Designing a nanobody against the ATP synthase epsilon chain

The target is the ATP synthase epsilon chain from Chloroflexota.

Target sequence: MKKLLIRAHQWQKPHSFKGGTVKLEVVTTEETVFSDDVDIVIAPGAEGQLGILPRHASLLTALNSGDVVVRKDGQESVITINGGFLEVAGDHVRILANSNQ

Starting nanobody, numbered sequentially along its chain: DVQLVESGGGLVQAGGSLRLSCAASGFTFNYRNQYWGRQAPGKGREWVSGIQPDSSGAYYADSVKGRFTISRDNAKNTLYLQMNNLKPEDTALYYCARPGPTPSIFDYWGQGTQVTVSS

Folding the sequences together gives this model.
């Protein structure tokens, strides 16, 4: 009952299905700082670094000060925040960042 | 129309306590995350605390963790912030907030309630 299929299944991430994006909004109390569809959001969660991919489960958590790393189409952008919150619902990620100095 | 009305602010000495309330109407309160924010004199607004619809998770800014407790009563459409061991740096106008739909960041803020902590 050996399976070459098991070796192929290790691939697990179906690159052909890789079309999902998440809608990322980084907002302060006064304005939207970033709004785009992106491939992954990497954020400094209070309990450790978070990687948010499409179809991530719902989440609300606090963020440390640090860098939000955003990857889109092979490009990487960095948004520095001074703490805040992250919420995920469906394919929507919203970072509520502090706007002060 | 959506309304958020804060109350419970006042003048208190350092080390004291206050309980803020936010009465919500015009939307389905128990389906939404709810948040407290504050604005100190001469500074921008900052996020203070957030809570999930079923209260299963409550989260705090580092500056208030261990001193403030967020809670909600979904039957009364009311959000609370219990503030203990208040410090002069907690002096601010406190707002409850619901982030608006994309792309807007904050469609709905209350008028705010003033908390002043004297040393």
């Amino acid at each position: 009952m050996k399976k070459l299929l098991i070796r192929a299944h290790q691939w697990q991430k179906p690159h052909s299905f890789k079309g999902g994006t998440v809608k990322l909004e980084v907002v302060t109390t006064e304005e939207t700082v970033f709004s785009d569809d992106v491939d992954i959001v990497i954020a400094p969660g209070a309990e450790g670094q978070l990687g948010i991919l499409p179809r991530h489960a719902s989440l609300l958590t606090a963020l440390n000060s640090g860098d939000v790393v955003v990857r889109k189409d092979g490009q990487e952008s960095v948004i520095t925040i001074n703490g805040g919150f992250l919420e995920v619902a469906g394919d929507h990620v919203r970072i509520l960042a502090n706007s002060n100095q | 129309d959506v309304q958020l009305v804060e109350s419970g602010g006042g003048l208190v000495q350092a080390g004291g306590s206050l309980r803020l309330s936010c009465a919500a109407s015009g939307f389905t309160f128990n389906y939404r995350n709810q948040y407290w924010g504050r604005q100190a004199p001469g500074k921008g607004r900052e996020w203070v605390s957030g809570i999930q619809p079923d209260s299963s998770g409550a989260y705090y800014a580092d500056s208030v963790k261990g001193r403030f407790t967020i809670s909600r009563d979904n039957a009364k459409n009311t959000l609370y912030l219990q503030m203990n061991n208040l410090k002069p740096e907690d002096t601010a106008l406190y707002y409850c907030a619901r982030p608006g739909p994309t792309p807007s960041i904050f469609d709905y803020w209350g008028q705010g309630t003033q908390v002043t902590v004297s040393s």

None of these binders has been made or assayed, so every structure and binding effect is a prediction.

1. What happens when the starting nanobody, our first parent sequence, receives Y35F, I51L and T102Q? Result: predicted affinity is lower. In the parent, Y35 of CDR1 rests against target L60 and L96 and hydrogen-bonds to target E87, while I51 and T102 make only marginal contact. Phenylalanine lacks the hydroxyl for that bond, a plausible cost, but the variant cannot be placed reliably and the substitutions are not separated.

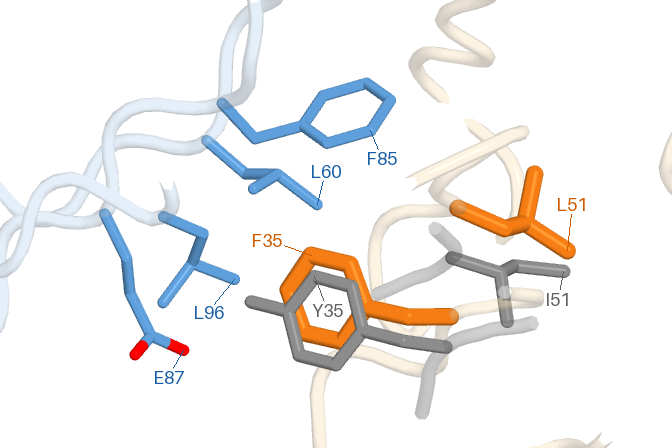
Y35F and I51L near target L60, F85, E87 and L96, with old side chains gray, new ones orange and target residues blue. Here and below, any dashes link polar atoms that lie close in one sampled model; some don't hold up in repeat predictions, and the text doesn't count them.

2. How does the binder respond to N33D in CDR1 with P99G in CDR3? Result: predicted affinity is much lower, and the binding geometry becomes uncertain. The parent's N33 hydrogen-bonds to target E87, and its P99 lies against target R94 and L96. Aspartate may repel the glutamate, while glycine gives up the proline ring and could loosen the loop.

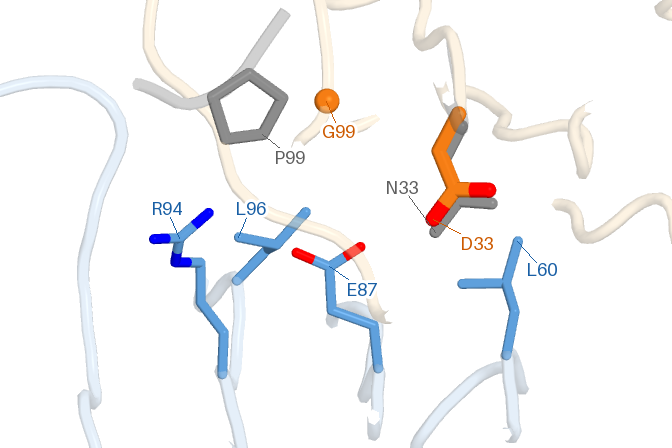
N33D and P99G, overlaid on the parent's pose, near target E87, R94 and L96.

3. What does N33A do alone? Result: it lowers predicted affinity. No dependable model of the complex emerges, but alanine's methyl group cannot hydrogen-bond to target E87. Since no charge is added, the loss suggests that the asparagine amide itself contributes.

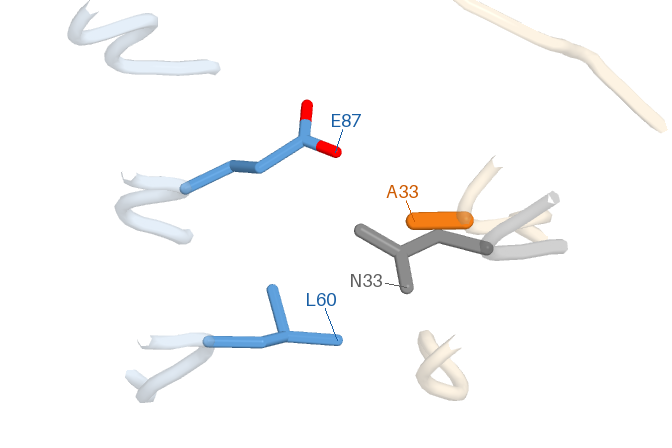
N33A beside target L60 and E87.

4. What follows from G100Y and S104G in CDR3? Result: predicted affinity is about the same, so the parent stays. The backbone of G100 hydrogen-bonds to target R94, whereas Y100 leans against that arginine, perhaps trading one interaction for another. Binder position 104 has no lasting contact either way.

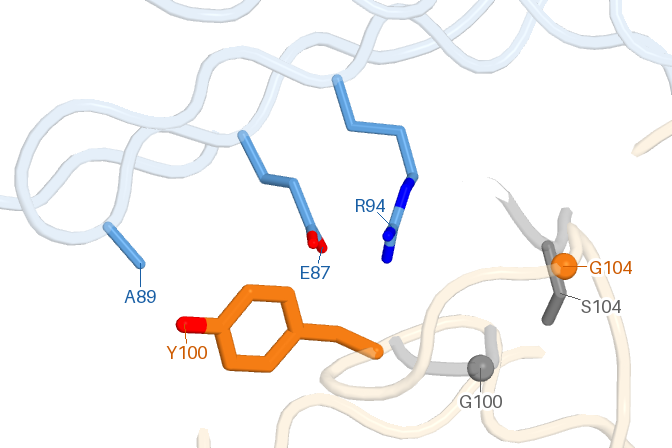
G100Y and S104G near target E87, A89 and R94, with the parent overlaid on the variant's pose.

5. How do G50K in CDR2 and S104F in CDR3 fare together? Result: the variant has far lower predicted affinity and no reliable placement. The parent's G50 just reaches target L60 and F85, while S104 has no regular partner. A long, charged lysine probably fits poorly beside those hydrophobic residues, although S104F may share the blame.

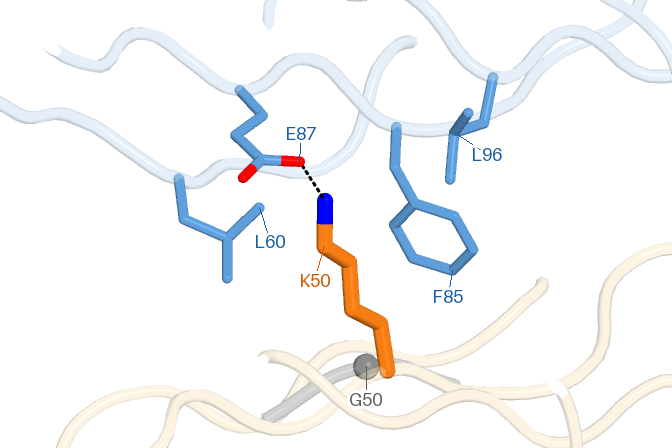
G50K among target L60, F85, E87 and L96.

6. Does T102S in CDR3 make a difference? Result: predicted affinity is essentially unchanged, and the substitution is not kept. Threonine grazes target R94, and serine grazes target E25 and R94. With contact this light, the missing methyl group seems to matter little.

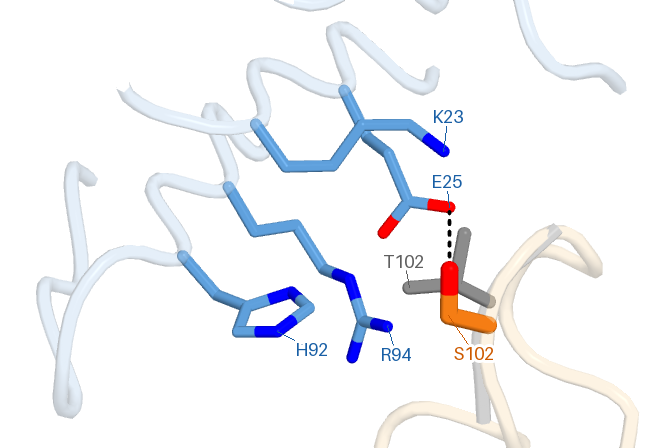
T102S near target K23, E25, H92 and R94.

7. What comes of combining G50Y, Q52V and I105Y? Result: predicted affinity falls much lower. In the parent, Q52 of CDR2 meets target L60, and I105 of CDR3 meets target V27 and E30. Tyrosine in place of G50 could crowd target L60 and F85, but with no trustworthy structure and several changes at once, that remains a guess.

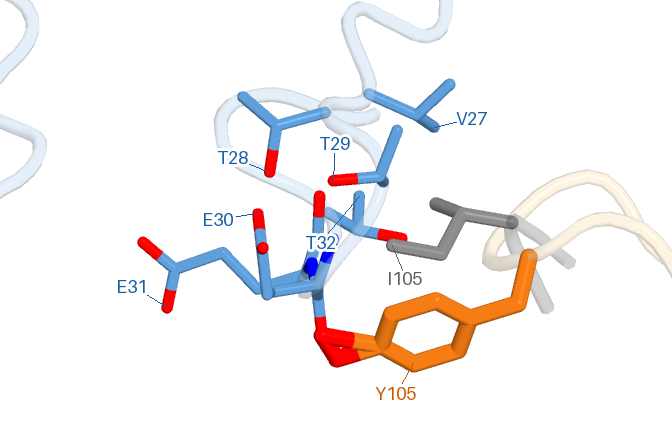
I105Y beside the target stretch from V27 to T32.

8. What if N33I accompanies T102S? Result: predicted affinity is lower, with the binder's position unresolved. T102S alone is neutral, which points to N33I. Isoleucine is close to asparagine in size but, like alanine, offers target E87 no side-chain hydrogen bond.

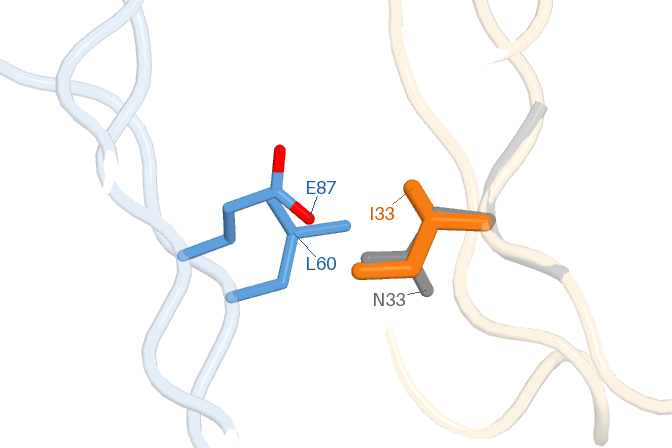
N33I next to target L60 and E87.

9. How does CDR3 respond to P101K, S104R and I105S? Result: predicted affinity holds about level, and the parent is retained. Like the proline, K101 brushes target R94, and it also skims target E25, while R104 just reaches target T32. Neither new charge forms a salt bridge. S105 keeps isoleucine's contact with target V27 but loses target E30, and binder F106 gains contact with V27, possibly compensating.

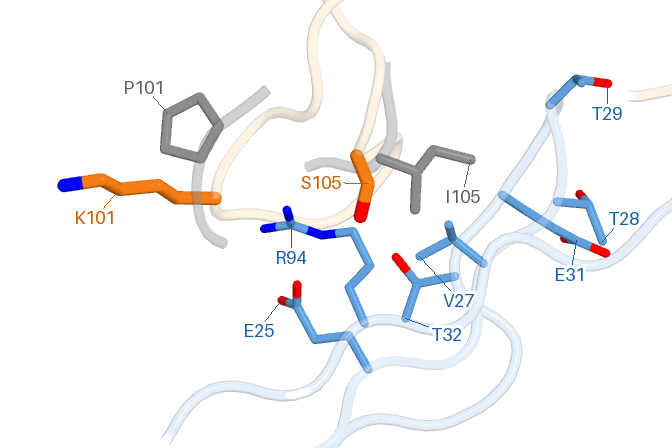
I105S and P101K near target E25, V27, T32 and R94.

10. What is the effect of G50N with F106L? Result: much lower predicted affinity, and no convincing bound arrangement. The parent's F106, in CDR3, sits against target T29, and leucine may alter that fit. However, lysine, tyrosine and now asparagine at binder position 50 all accompany large losses, suggesting little room beside target L60 and F85, though none is tried alone.

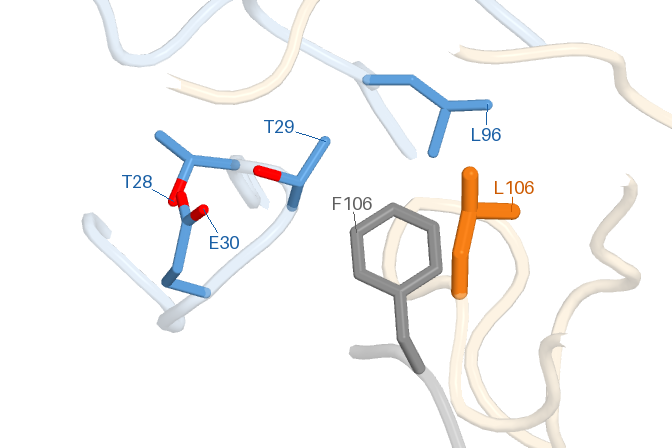
F106L, overlaid on the parent's pose, near target T28, T29, E30 and L96.

11. Where does pairing T102S with I105G lead? Result: predicted affinity scarcely moves, and the parent stands. S102 has no consistent contact here, and G105 only skims target V27 and T32, where isoleucine pressed against target V27 and E30. A side chain can evidently touch the target without adding much.

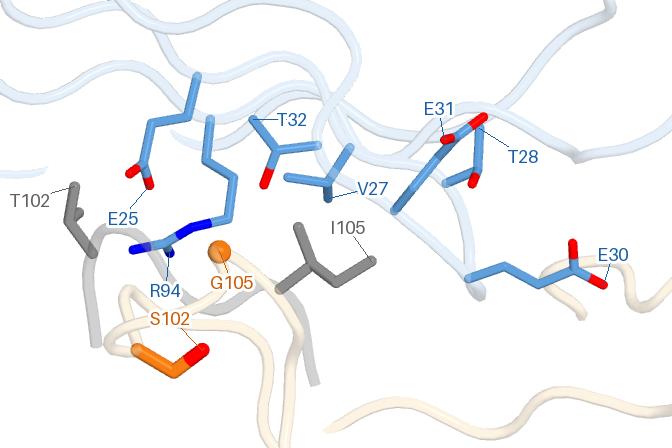
I105G and T102S near target V27, E30, T32 and R94.

12. And if I105G comes with P99S instead? Result: predicted affinity is again similar, so neither is adopted. G105 behaves as before. S99 exchanges proline's contacts with target R94 and L96 for a hydrogen bond to target E87, which may offset the lost packing.

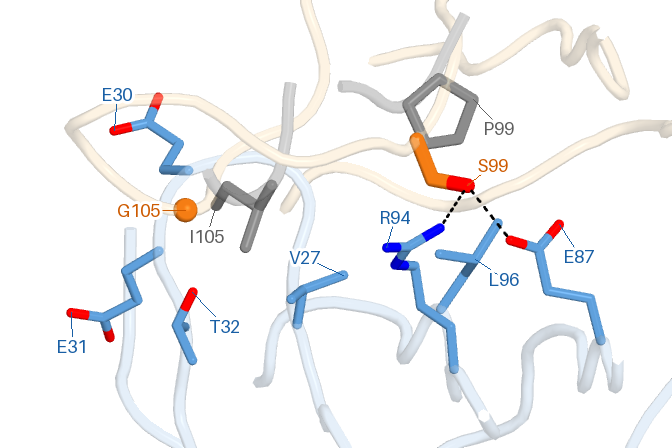
I105G and P99S near target V27, T32, E87, R94 and L96.

13. What do Y59E in CDR2 and T102S and D107P in CDR3 do together? Result: predicted affinity is higher, and this variant becomes the parent sequence. E59 loses tyrosine's hydrogen bond to the backbone of target L60 but still lies along target L60, T61 and F85. S102 remains peripheral, and P107 lightly meets target V27, where aspartate had no stable contact. Elsewhere, binder F106 gains contact with target E31, and framework W109 hydrogen-bonds to the backbone of target T29. Proline may reshape the base of CDR3, but no single substitution can be credited.

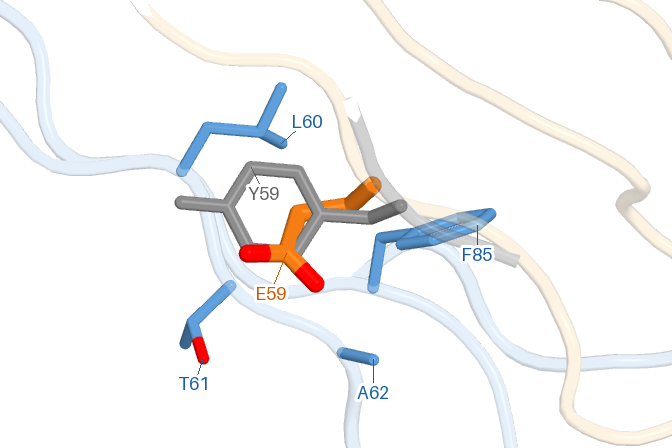
Y59E beside target L60, T61, A62 and F85.

14. How does the new parent take Y35K? Result: predicted affinity is far lower, and the complex cannot be modelled with confidence. In this parent, Y35 nestles against target L60, F85 and L96 while hydrogen-bonding to target E87. Lysine could in principle pair with that glutamate, but it is probably a poor substitute for an aromatic ring on a hydrophobic surface.

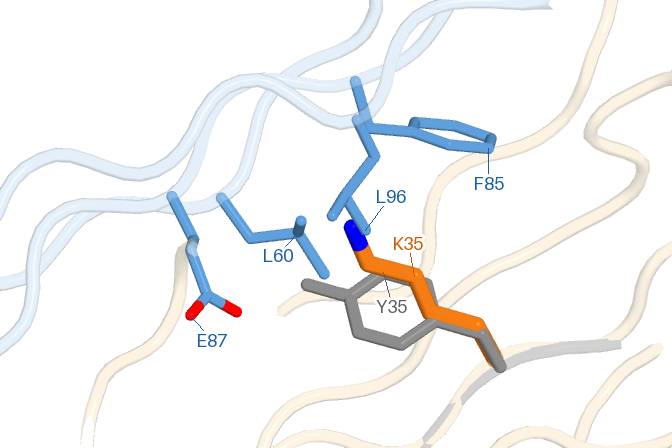
Y35K, overlaid on the parent's pose, among target L60, F85, E87 and L96.

15. What about R32Y and N33Y in CDR1, plus G100D? Result: this combination gives much lower predicted affinity and an uncertain placement. Replacing binder R32 removes a positive charge near target R94, which might seem helpful. Yet the other substitutions disturb residues that hydrogen-bond to the target, N33 to E87 and G100 to R94, and that may outweigh any relief.

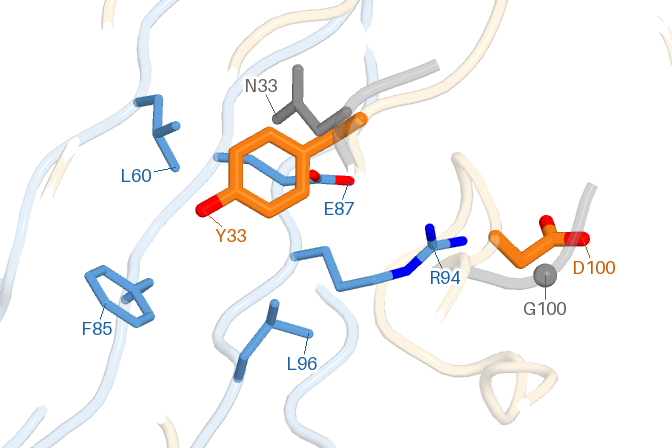
N33Y and G100D, overlaid on the parent's pose, near target L60, E87 and R94.

16. What happens when F106G removes an aromatic side chain from CDR3? Result: predicted affinity is higher, and the substitution is carried forward. F106 lies against target E30 and E31 in the parent, whereas G106 has no persistent contact. Meanwhile, the backbone of binder P103 recovers the hydrogen bond to target T32 seen in the starting design. Less bulk or more flexibility may let the loop settle more favorably.

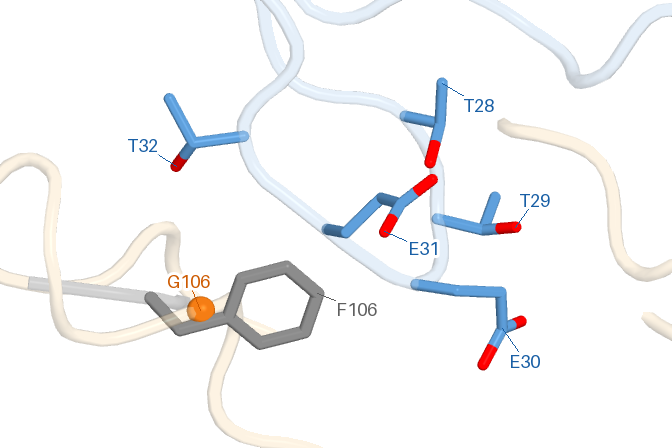
F106G beside the target stretch from T28 to T32.

17. How do Q52S and P99L affect the design? Result: the pair gives higher predicted affinity and joins the parent sequence. S52 retains only a trace of glutamine's contact with target L60. L99 reaches both target R94 and L96, where this parent's proline meets only R94. Binder E59 also gains contact with target A62 and a hydrogen bond to its backbone. Leucine plausibly covers the hydrophobic surface better, though either substitution could drive the gain.

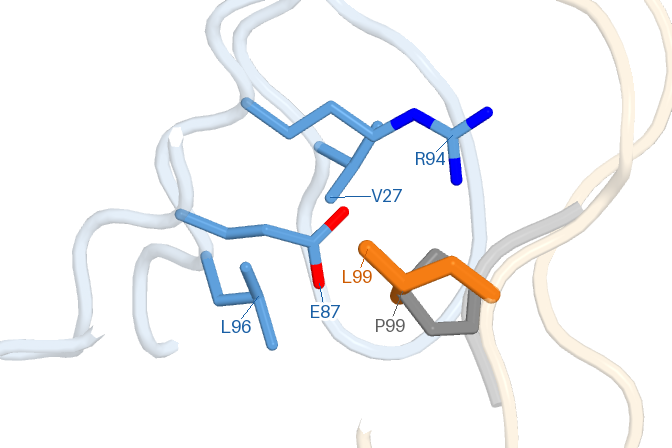
P99L near target V27, E87, R94 and L96.

18. What changes with S52N and P103I? Result: predicted affinity is much lower. N52, like serine, hardly reaches target L60. In CDR3, I103 keeps proline's contacts with target E25 and S35, but its backbone hydrogen-bonds to target E25 instead of T32. Losing proline's constraint may distort the loop, although S52N cannot be cleared.

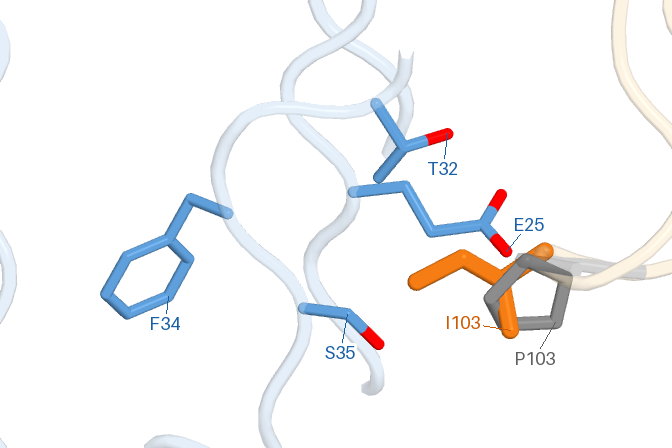
P103I near target E25, T32, F34 and S35.

19. What does P103F do by itself? Result: predicted affinity is lower. F103 preserves the contacts with target E25 and S35 and the hydrogen bond to target T32, and it adds contact with target K23. The contacts do not explain the loss; proline's rigidity may be what counts.

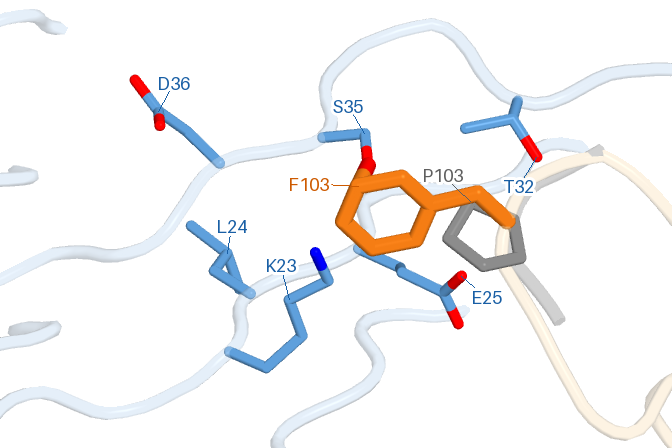
P103F near target K23, E25, T32 and S35.

The best design overall is variant 17, which carries Q52S, Y59E, P99L, T102S, F106G and D107P. Its predicted affinity is much higher than that of the starting nanobody, and its interface is modelled with moderate confidence.

Final sequence: DVQLVESGGGLVQAGGSLRLSCAASGFTFNYRNQYWGRQAPGKGREWVSGISPDSSGAEYADSVKGRFTISRDNAKNTLYLQMNNLKPEDTALYYCARLGPSPSIGPYWGQGTQVTVSS

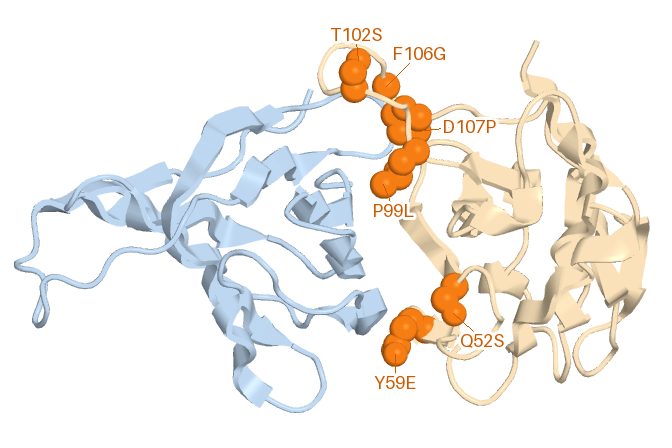
The final complex, with the target pale blue, the binder pale orange and side chains that differ from the start as orange spheres.

What does this target want from a binder? The predictions favor aromatic cover for target L60, F85 and L96, supplied by binder Y35 and framework W47, together with hydrogen bonds to target E87 from the amide of N33 and the hydroxyl of Y35. The binder's framework also holds the target's loops: W47 bonds to N98, R45 and W109 bond to T29, and R45 forms a salt bridge with E30. These framework residues are never varied, so their roles rest on the modelled structure alone.

Around that center, the favored binder has E59 lying along target L60 to A62 and a hydrophobic L99 against target R94 and L96, though both arrive with other substitutions. In CDR3, shape appears to count for more than bulk: G100 and P103 bond through their backbones to target R94 and T32, and glycine is preferred to phenylalanine at binder position 106. Binder positions 102 and 105 tolerate smaller residues. The predictions argue against replacing the binder's N33, Y35 or P103 and, on the evidence of combined substitutions only, against adding a side chain at G50.